Designing a nanobody against a MarR family regulator

The target is a DNA-binding transcriptional regulator of the MarR family, from Verrucomicrobiota. The sequence used here may represent one domain of the protein.

Target sequence: MMPNRRPISKSQYESLAAFRFSLRKFLRFSEEAAGAAGLTPQQHQALLAIKGFPGRDYVTIGELAERLQIKHHSAVGLVDRLVLEKLVQRVASAEDRRCVNIRLTSRGEAVLEELSALHREQLRRIGPELSTLLQGLGQ

The binder is a nanobody of 114 residues. Both chains are numbered sequentially, with no antibody numbering scheme.

Starting nanobody: QVQLVESGGGLVQVGGSLRLSCVVSGSKLPLGRIGWYRQAPGKRREMVADIIGRSAKDYAGSVKGRFTISRDNAKKTSYLQMNNVKPEDTGVYYCRLRQFGDYWGQGTQVTVSS

A model of the two together, with the target as the first chain:
């Protein structure tokens, strides 16, 4: 088979640019929603990462750091802040007493539910466009 | 510009009730995170009650079961209902809004007398 790469078409450039613009708009919306609720964007993302962790609703510090793409010590500081705000709690693991699980408090769950409802509504508005752009680029 | 104005303070007898109000102006968004703090003479300002969004409430242990925080987003107002007040509830009560910033009111005096 001859090595032949297709050049990037004008329509592919347009799709890549539109995807980046839509993603940026969604992220800006998310940051503004967190700020309006009196949280930092990272606090919001931590609550979501904990509640939305595949298969369970708690994480270790290491798992949180991985999900947020931050260093471990940054995740420790973030958790300390969230505990101080009574949005999360540390719970000793039944399997390994040296391990600590991080889970939302009922206060943290209430905050996350309100923010998540706003994000779900925003995704209903822009989701079809994003899906079309991704399908166009997948070929 | 965001401004917070507390009202409803005054003299109240031990065991009585008082309702404080905090009106927020200069913001078109629903109230974000709003709290009530108090400061007695010679003491540090302390959190009394806090609410995030519609229903995520928290209370200081010393007021739990006696005080209730609420909000009316249409009026841009938070309320602190103080029931069964005690002498140690005496102090200046401040509201605090966290919404893209950290804003404080000027305070309203509550004095509990026997």

The site on the target spans a helical stretch around E32, G35 and A36, the loop residues G38 and L39, a patch formed by E85, K86 and L87, and a helix face running from R107 to E114. Every structure and every effect on binding described here comes from computational prediction, and none has been measured.

In the starting model, nanobody residues R33 in CDR1 and R98 in CDR3 form salt bridges with target E85. From CDR2, D50 and D58 pair with target R107 and K86, respectively, while I52 rests against R107 and V111. At the tip of CDR3, Q99 and F100 lie along the target helix bearing A36. Each candidate carries mutations in the nanobody and is compared with the template, the best design up to that point.

The first candidate, G32I/F100T, is predicted to be neutral. In CDR1, isoleucine turns a faint contact with target A36 and A37 into real packing and also reaches E114. In CDR3, threonine keeps the backbone hydrogen bond to target G35 but gives up the phenyl ring's contacts with E32 and A36. The nanobody shifts, and its A56 comes away from target R107. Gains and losses may cancel, and the template is unchanged.

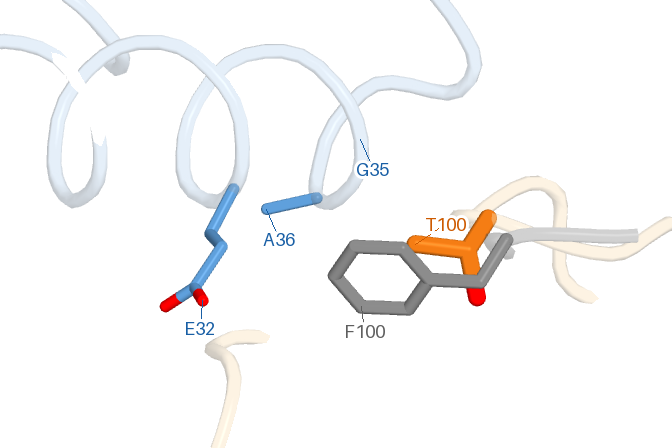
F100T near target E32, G35 and A36, with the old side chain in gray, the new one in orange and target residues in blue. These views use one predicted model apiece and draw its polar contacts as dashes; only those that persist from model to model count as bonds in the text.

A56W/F100N is predicted to impair binding severely, and no reliable complex emerges. In the template, nanobody A56 sits against target R107 and hydrogen-bonds to it through the backbone. Tryptophan may be too bulky there, while asparagine removes the aromatic surface at position 100.

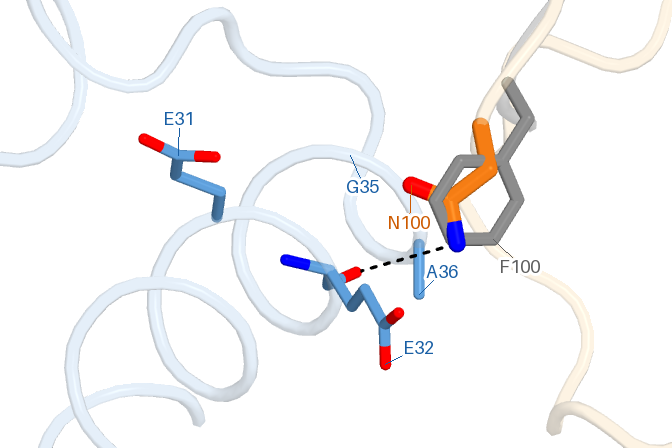
F100N beside target E31, E32, G35 and A36.

D50M/I52V/R98S gives a large predicted loss, with no dependable docking. Methionine and serine cannot form the salt bridges to target R107 and E85, and valine shortens the side chain that meets R107 and V111. Any of these could contribute.

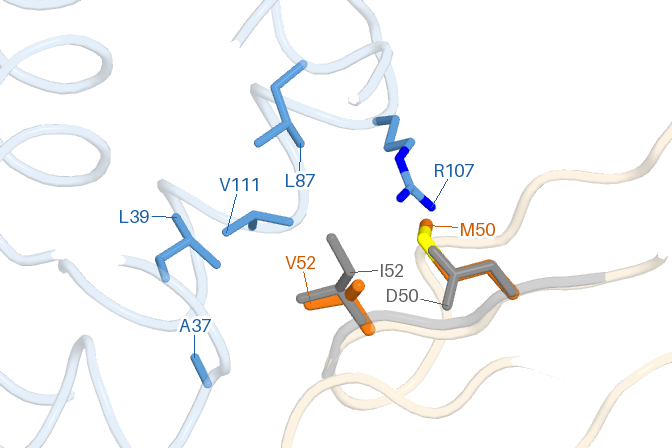
I52V and D50M overlaid on the template's pose, near target L39, R107 and V111.

For R33S/Q99N/F100S, predicted binding is much weaker and the placement is uncertain. Serine at 33 cannot pair with target E85. The shorter asparagine may fail to reach the A36 backbone, and serine at 100 offers the helix little nonpolar surface.

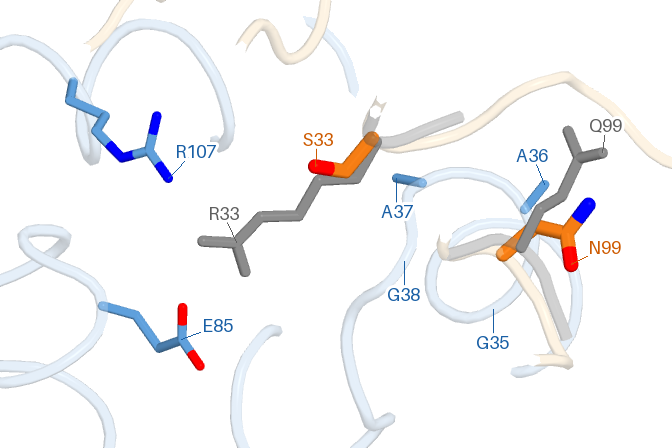
R33S and Q99N superimposed on the template's pose, with target A36, E85 and R107.

R98K/F100N is predicted to be deleterious. Lysine preserves the salt bridge to target E85, and asparagine preserves the backbone bond to G35. However, packing against E32 and A36 disappears, as does the hydrogen bond from nanobody Q99 to A36. The looser hold on this helix is a plausible cause, though lysine may share the responsibility.

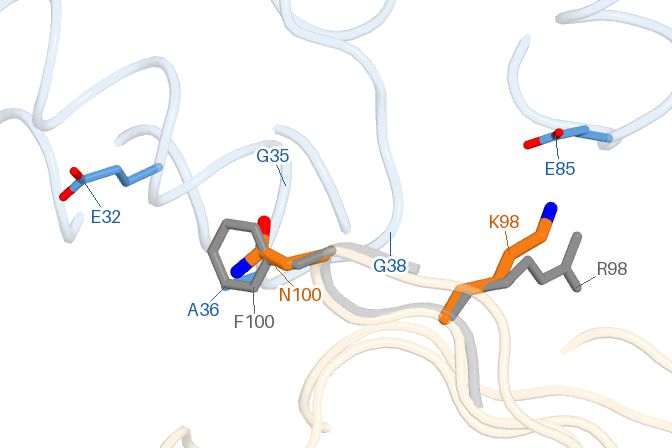
F100N and R98K with target E32, G35, A36 and E85.

I52F/Q99S is predicted to be highly damaging. Phenylalanine retains the contacts with target R107 and V111 and extends to L39 and L87, but nanobody A56 no longer lies against R107. Serine only grazes G35 and A36, without glutamine's hydrogen bond. A larger side chain can thus touch more of the target in a design that fares worse overall.

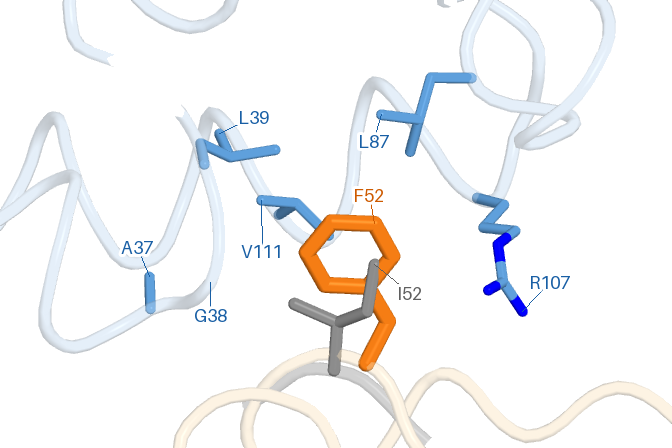
I52F among target L39, L87, R107 and V111.

With D50E/G53Y/F100N, predicted binding is weaker. Glutamate still pairs with target R107, and tyrosine, replacing a glycine that hardly met the target, spreads over A36, A37, E114, L115 and L118. Nanobody S55 gains hydrogen bonding to E114. Against this, A56 releases target R107, D58 loses its packing against K86, and position 100 loses E32 and A36. The new contacts apparently do not make up for those displaced.

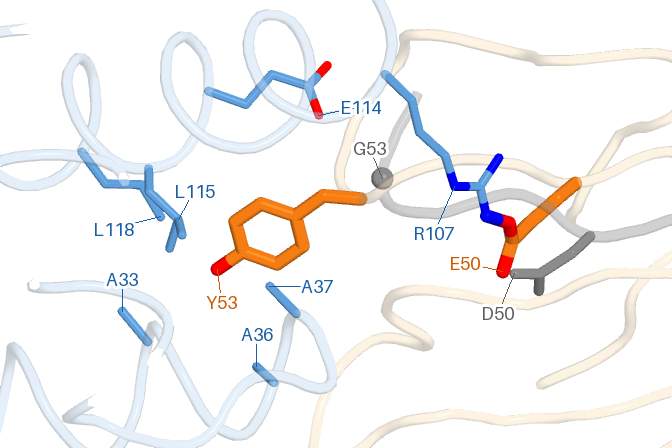
G53Y and D50E with target A36, A37, R107, E114, L115 and L118.

R54A/A56E/Y59L is predicted to be tolerated, with no clear gain. Alanine keeps the bond from position 54 to target E114, as suits an interaction made through the backbone. Glutamate at 56 trades R107 for contact with A110, and leucine drops a marginal contact with K86. Nanobody D58 gains a salt bridge to target R107, perhaps compensating for I52 moving off that residue. The template stays.

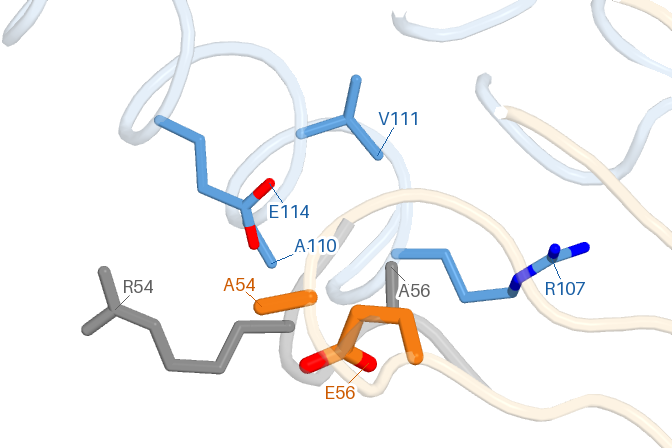
A56E and R54A along target R107, A110, V111 and E114.

G32R/G53R/Y59S brings a steep predicted loss and leaves the binding mode unresolved. All three original residues touch the target only lightly, so lost contacts explain little. Long, charged side chains in place of glycines may crowd the interface or restrict the loop backbones.

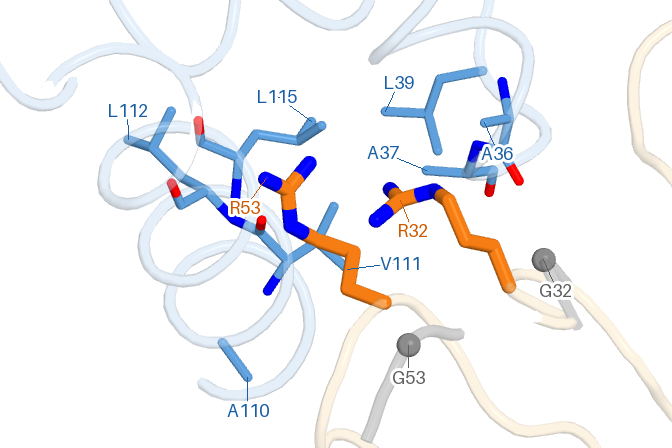
G32R and G53R placed on the template's pose, near target A36, A37, V111 and L115.

R33S/I52Y/G53N is predicted to be strongly deleterious, again without a trustworthy complex. Besides removing a salt bridge to target E85, it puts a large ring with a hydroxyl beside V111 and replaces a flexible glycine. These effects cannot be separated.

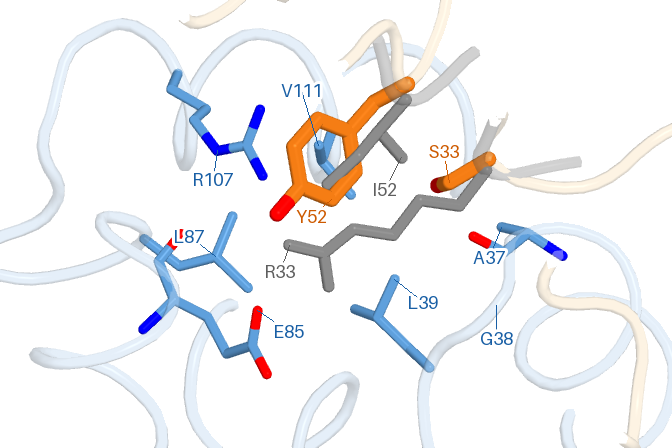
I52Y and R33S overlaid on the template's pose, with target L39, E85, R107 and V111.

L29F/K57R/Y59F is predicted to improve binding. Leucine in CDR1 only brushed target A36, whereas phenylalanine lies against both E32 and A36. An alanine leaves a helix surface open to a flat ring, which can also cover the nonpolar stem of a glutamate. Positions 57 and 59 remain in slight contact with target R107 and K86, so F29 is the likeliest source of the gain, although it is not tested alone. This candidate becomes the template, with all three mutations.

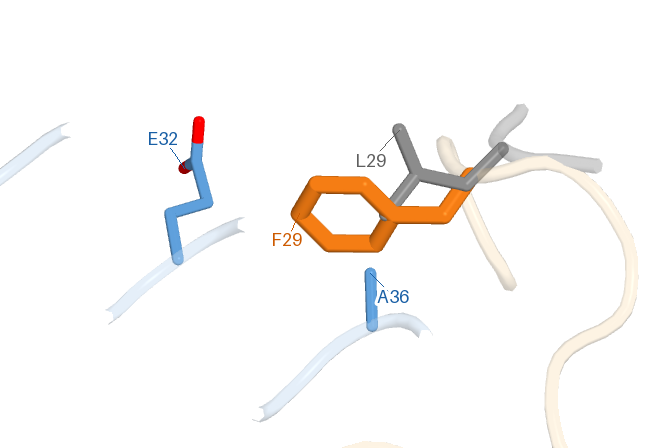
L29F beside target E32 and A36.

G32K/F59K is predicted to weaken binding greatly. Lysine at 32 meets target A36 and A37 and forms a salt bridge with E114, while lysine at 59 finds no stable partner. Nanobody R54 and A56 lose their backbone bonds to target E114 and R107, though S55 gains one to R107. The new charge pair may come at the price of unseating CDR2.

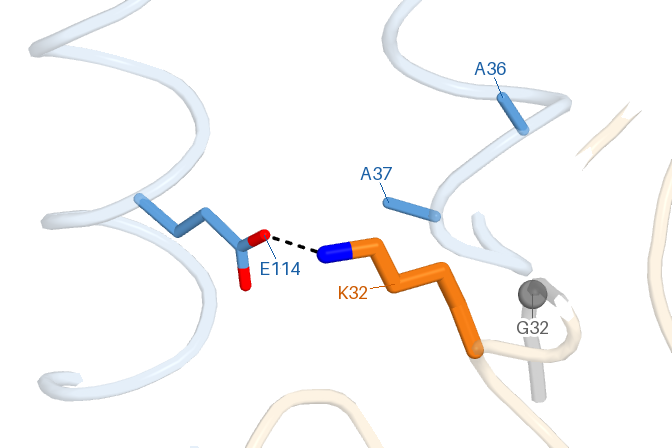
G32K with target A36, A37 and E114.

F29Y/R33W is predicted to be advantageous. Tyrosine keeps the ring against target E32 and A36 and adds a hydrogen bond to E32. Tryptophan gives up the salt bridge to E85 and instead lies across G38, L39 and E85. It also removes a positive charge that sat close to target R107, while nanobody R98 remains to pair with E85. Both mutations make chemical sense, and neither can take sole credit. They are carried forward as the new template.

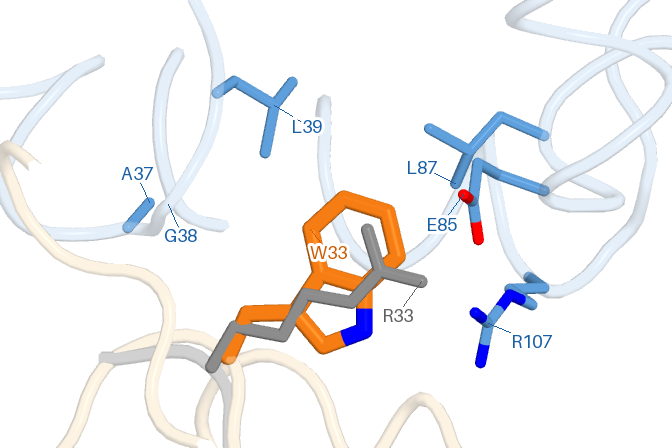
R33W near target G38, L39, E85 and R107.

D50V/R54N/F100T produces a large predicted loss, and no convincing pose is found. Valine relieves the like-charge proximity of nanobody D50 to target E85 but forfeits the salt bridge to R107. Arginine's packing against E114 and the ring at 100 are also removed. Since earlier neutral candidates altered positions 54 and 100, suspicion falls mainly on D50V, without proof.

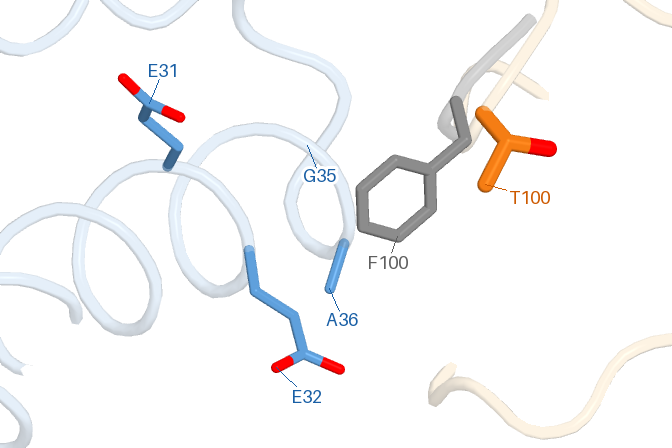
F100T superimposed on the template's pose, beside target E31, E32, G35 and A36.

G32W/D50E/F100I is predicted to be very damaging, with the nanobody's position undetermined. Glutamate conserves the charge at 50 and isoleucine keeps position 100 nonpolar, but both change the shape. Tryptophan adds considerable bulk near target A36 and A37, so crowding is one possible explanation.

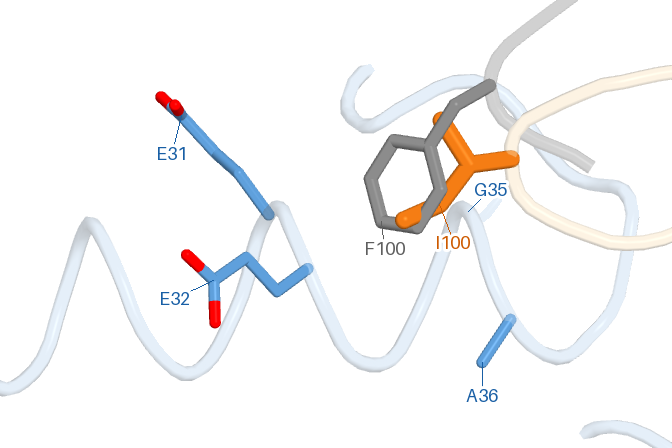
F100I with target E31, E32, G35 and A36.

For I52E/R54E/R57L, predicted binding is far weaker and no reliable arrangement results. One glutamate replaces the hydrophobic partner of target V111, and the other sits by target E114, where repulsion would be expected. Position 57 has little contact to lose.

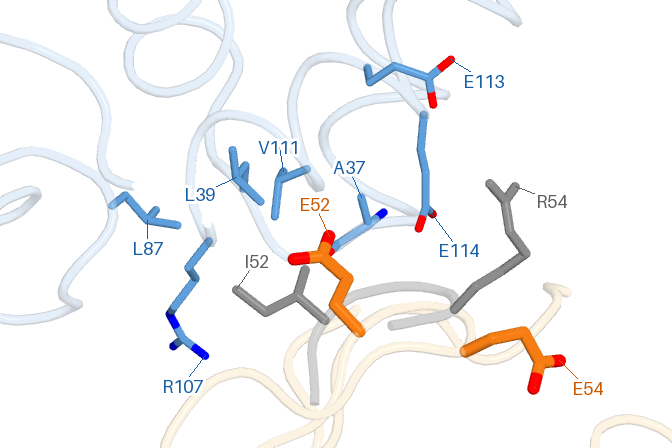
I52E and R54E placed on the template's pose, near target R107, V111, E113 and E114.

W33R/A56M is predicted to impair binding. Methionine keeps the backbone bond to target R107 and adds packing against S106, R107 and A110. Arginine restores the salt bridge to E85, but abandons G38 and L39 and again brings positive charge near R107. The result is consistent with a preference for tryptophan at 33, although methionine's effect is not isolated. The template is retained.

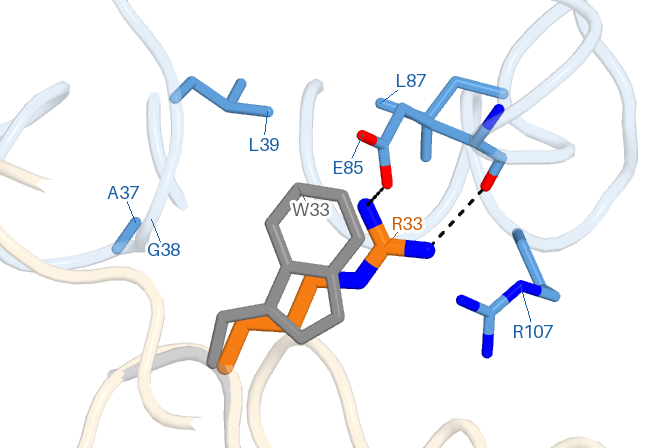
W33R with target G38, L39, E85 and R107.

The best design overall is therefore the product of L29F/K57R/Y59F followed by F29Y/R33W. Relative to the start it carries L29Y/R33W/K57R/Y59F. Its predicted binding is much stronger, and its interface is modelled with confidence.

Final nanobody: QVQLVESGGGLVQVGGSLRLSCVVSGSKYPLGWIGWYRQAPGKRREMVADIIGRSARDFAGSVKGRFTISRDNAKKTSYLQMNNVKPEDTGVYYCRLRQFGDYWGQGTQVTVSS

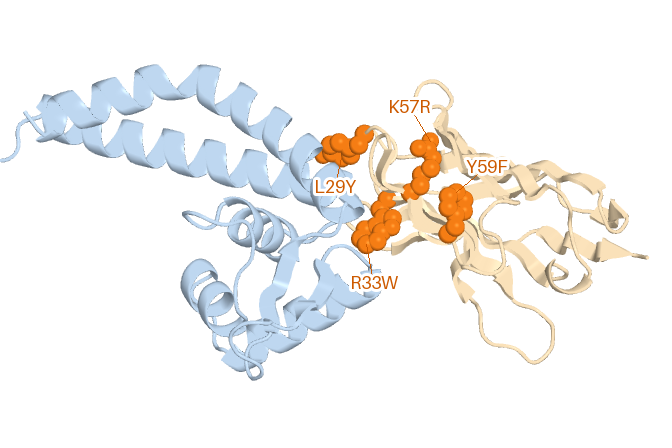
The final complex, with the target in pale blue, the nanobody in pale orange and side chains that differ from the start as orange spheres.

For this target, the predictions favor aromatic side chains in CDR1: tyrosine at nanobody position 29 to cover target E32 and A36 and hydrogen-bond to E32, and tryptophan at 33 to lie over G38, L39 and E85. These accompany a retained set of charge pairs, with nanobody D50, D58 and R98 facing target R107, K86 and E85, respectively. The favored design also keeps a medium-sized hydrophobic residue, I52, against R107 and V111, and holds the A36 helix with the long amide of Q99 and the ring of F100. Positions 54 and 56 contribute backbone bonds to E114 and R107 and accept some substitution, while 57 and 59 are peripheral.

The predictions disfavor candidates that replace nanobody D50, I52, G53, R98 or Q99, put serine at 33, or place a positive charge or tryptophan at 32. Because mutations always come in groups, these cautions are inferences about individual positions. More broadly, the predictions favor adding contacts while the existing ones stay in place, and give no reward here for new contacts that displace CDR2 from the R107 helix.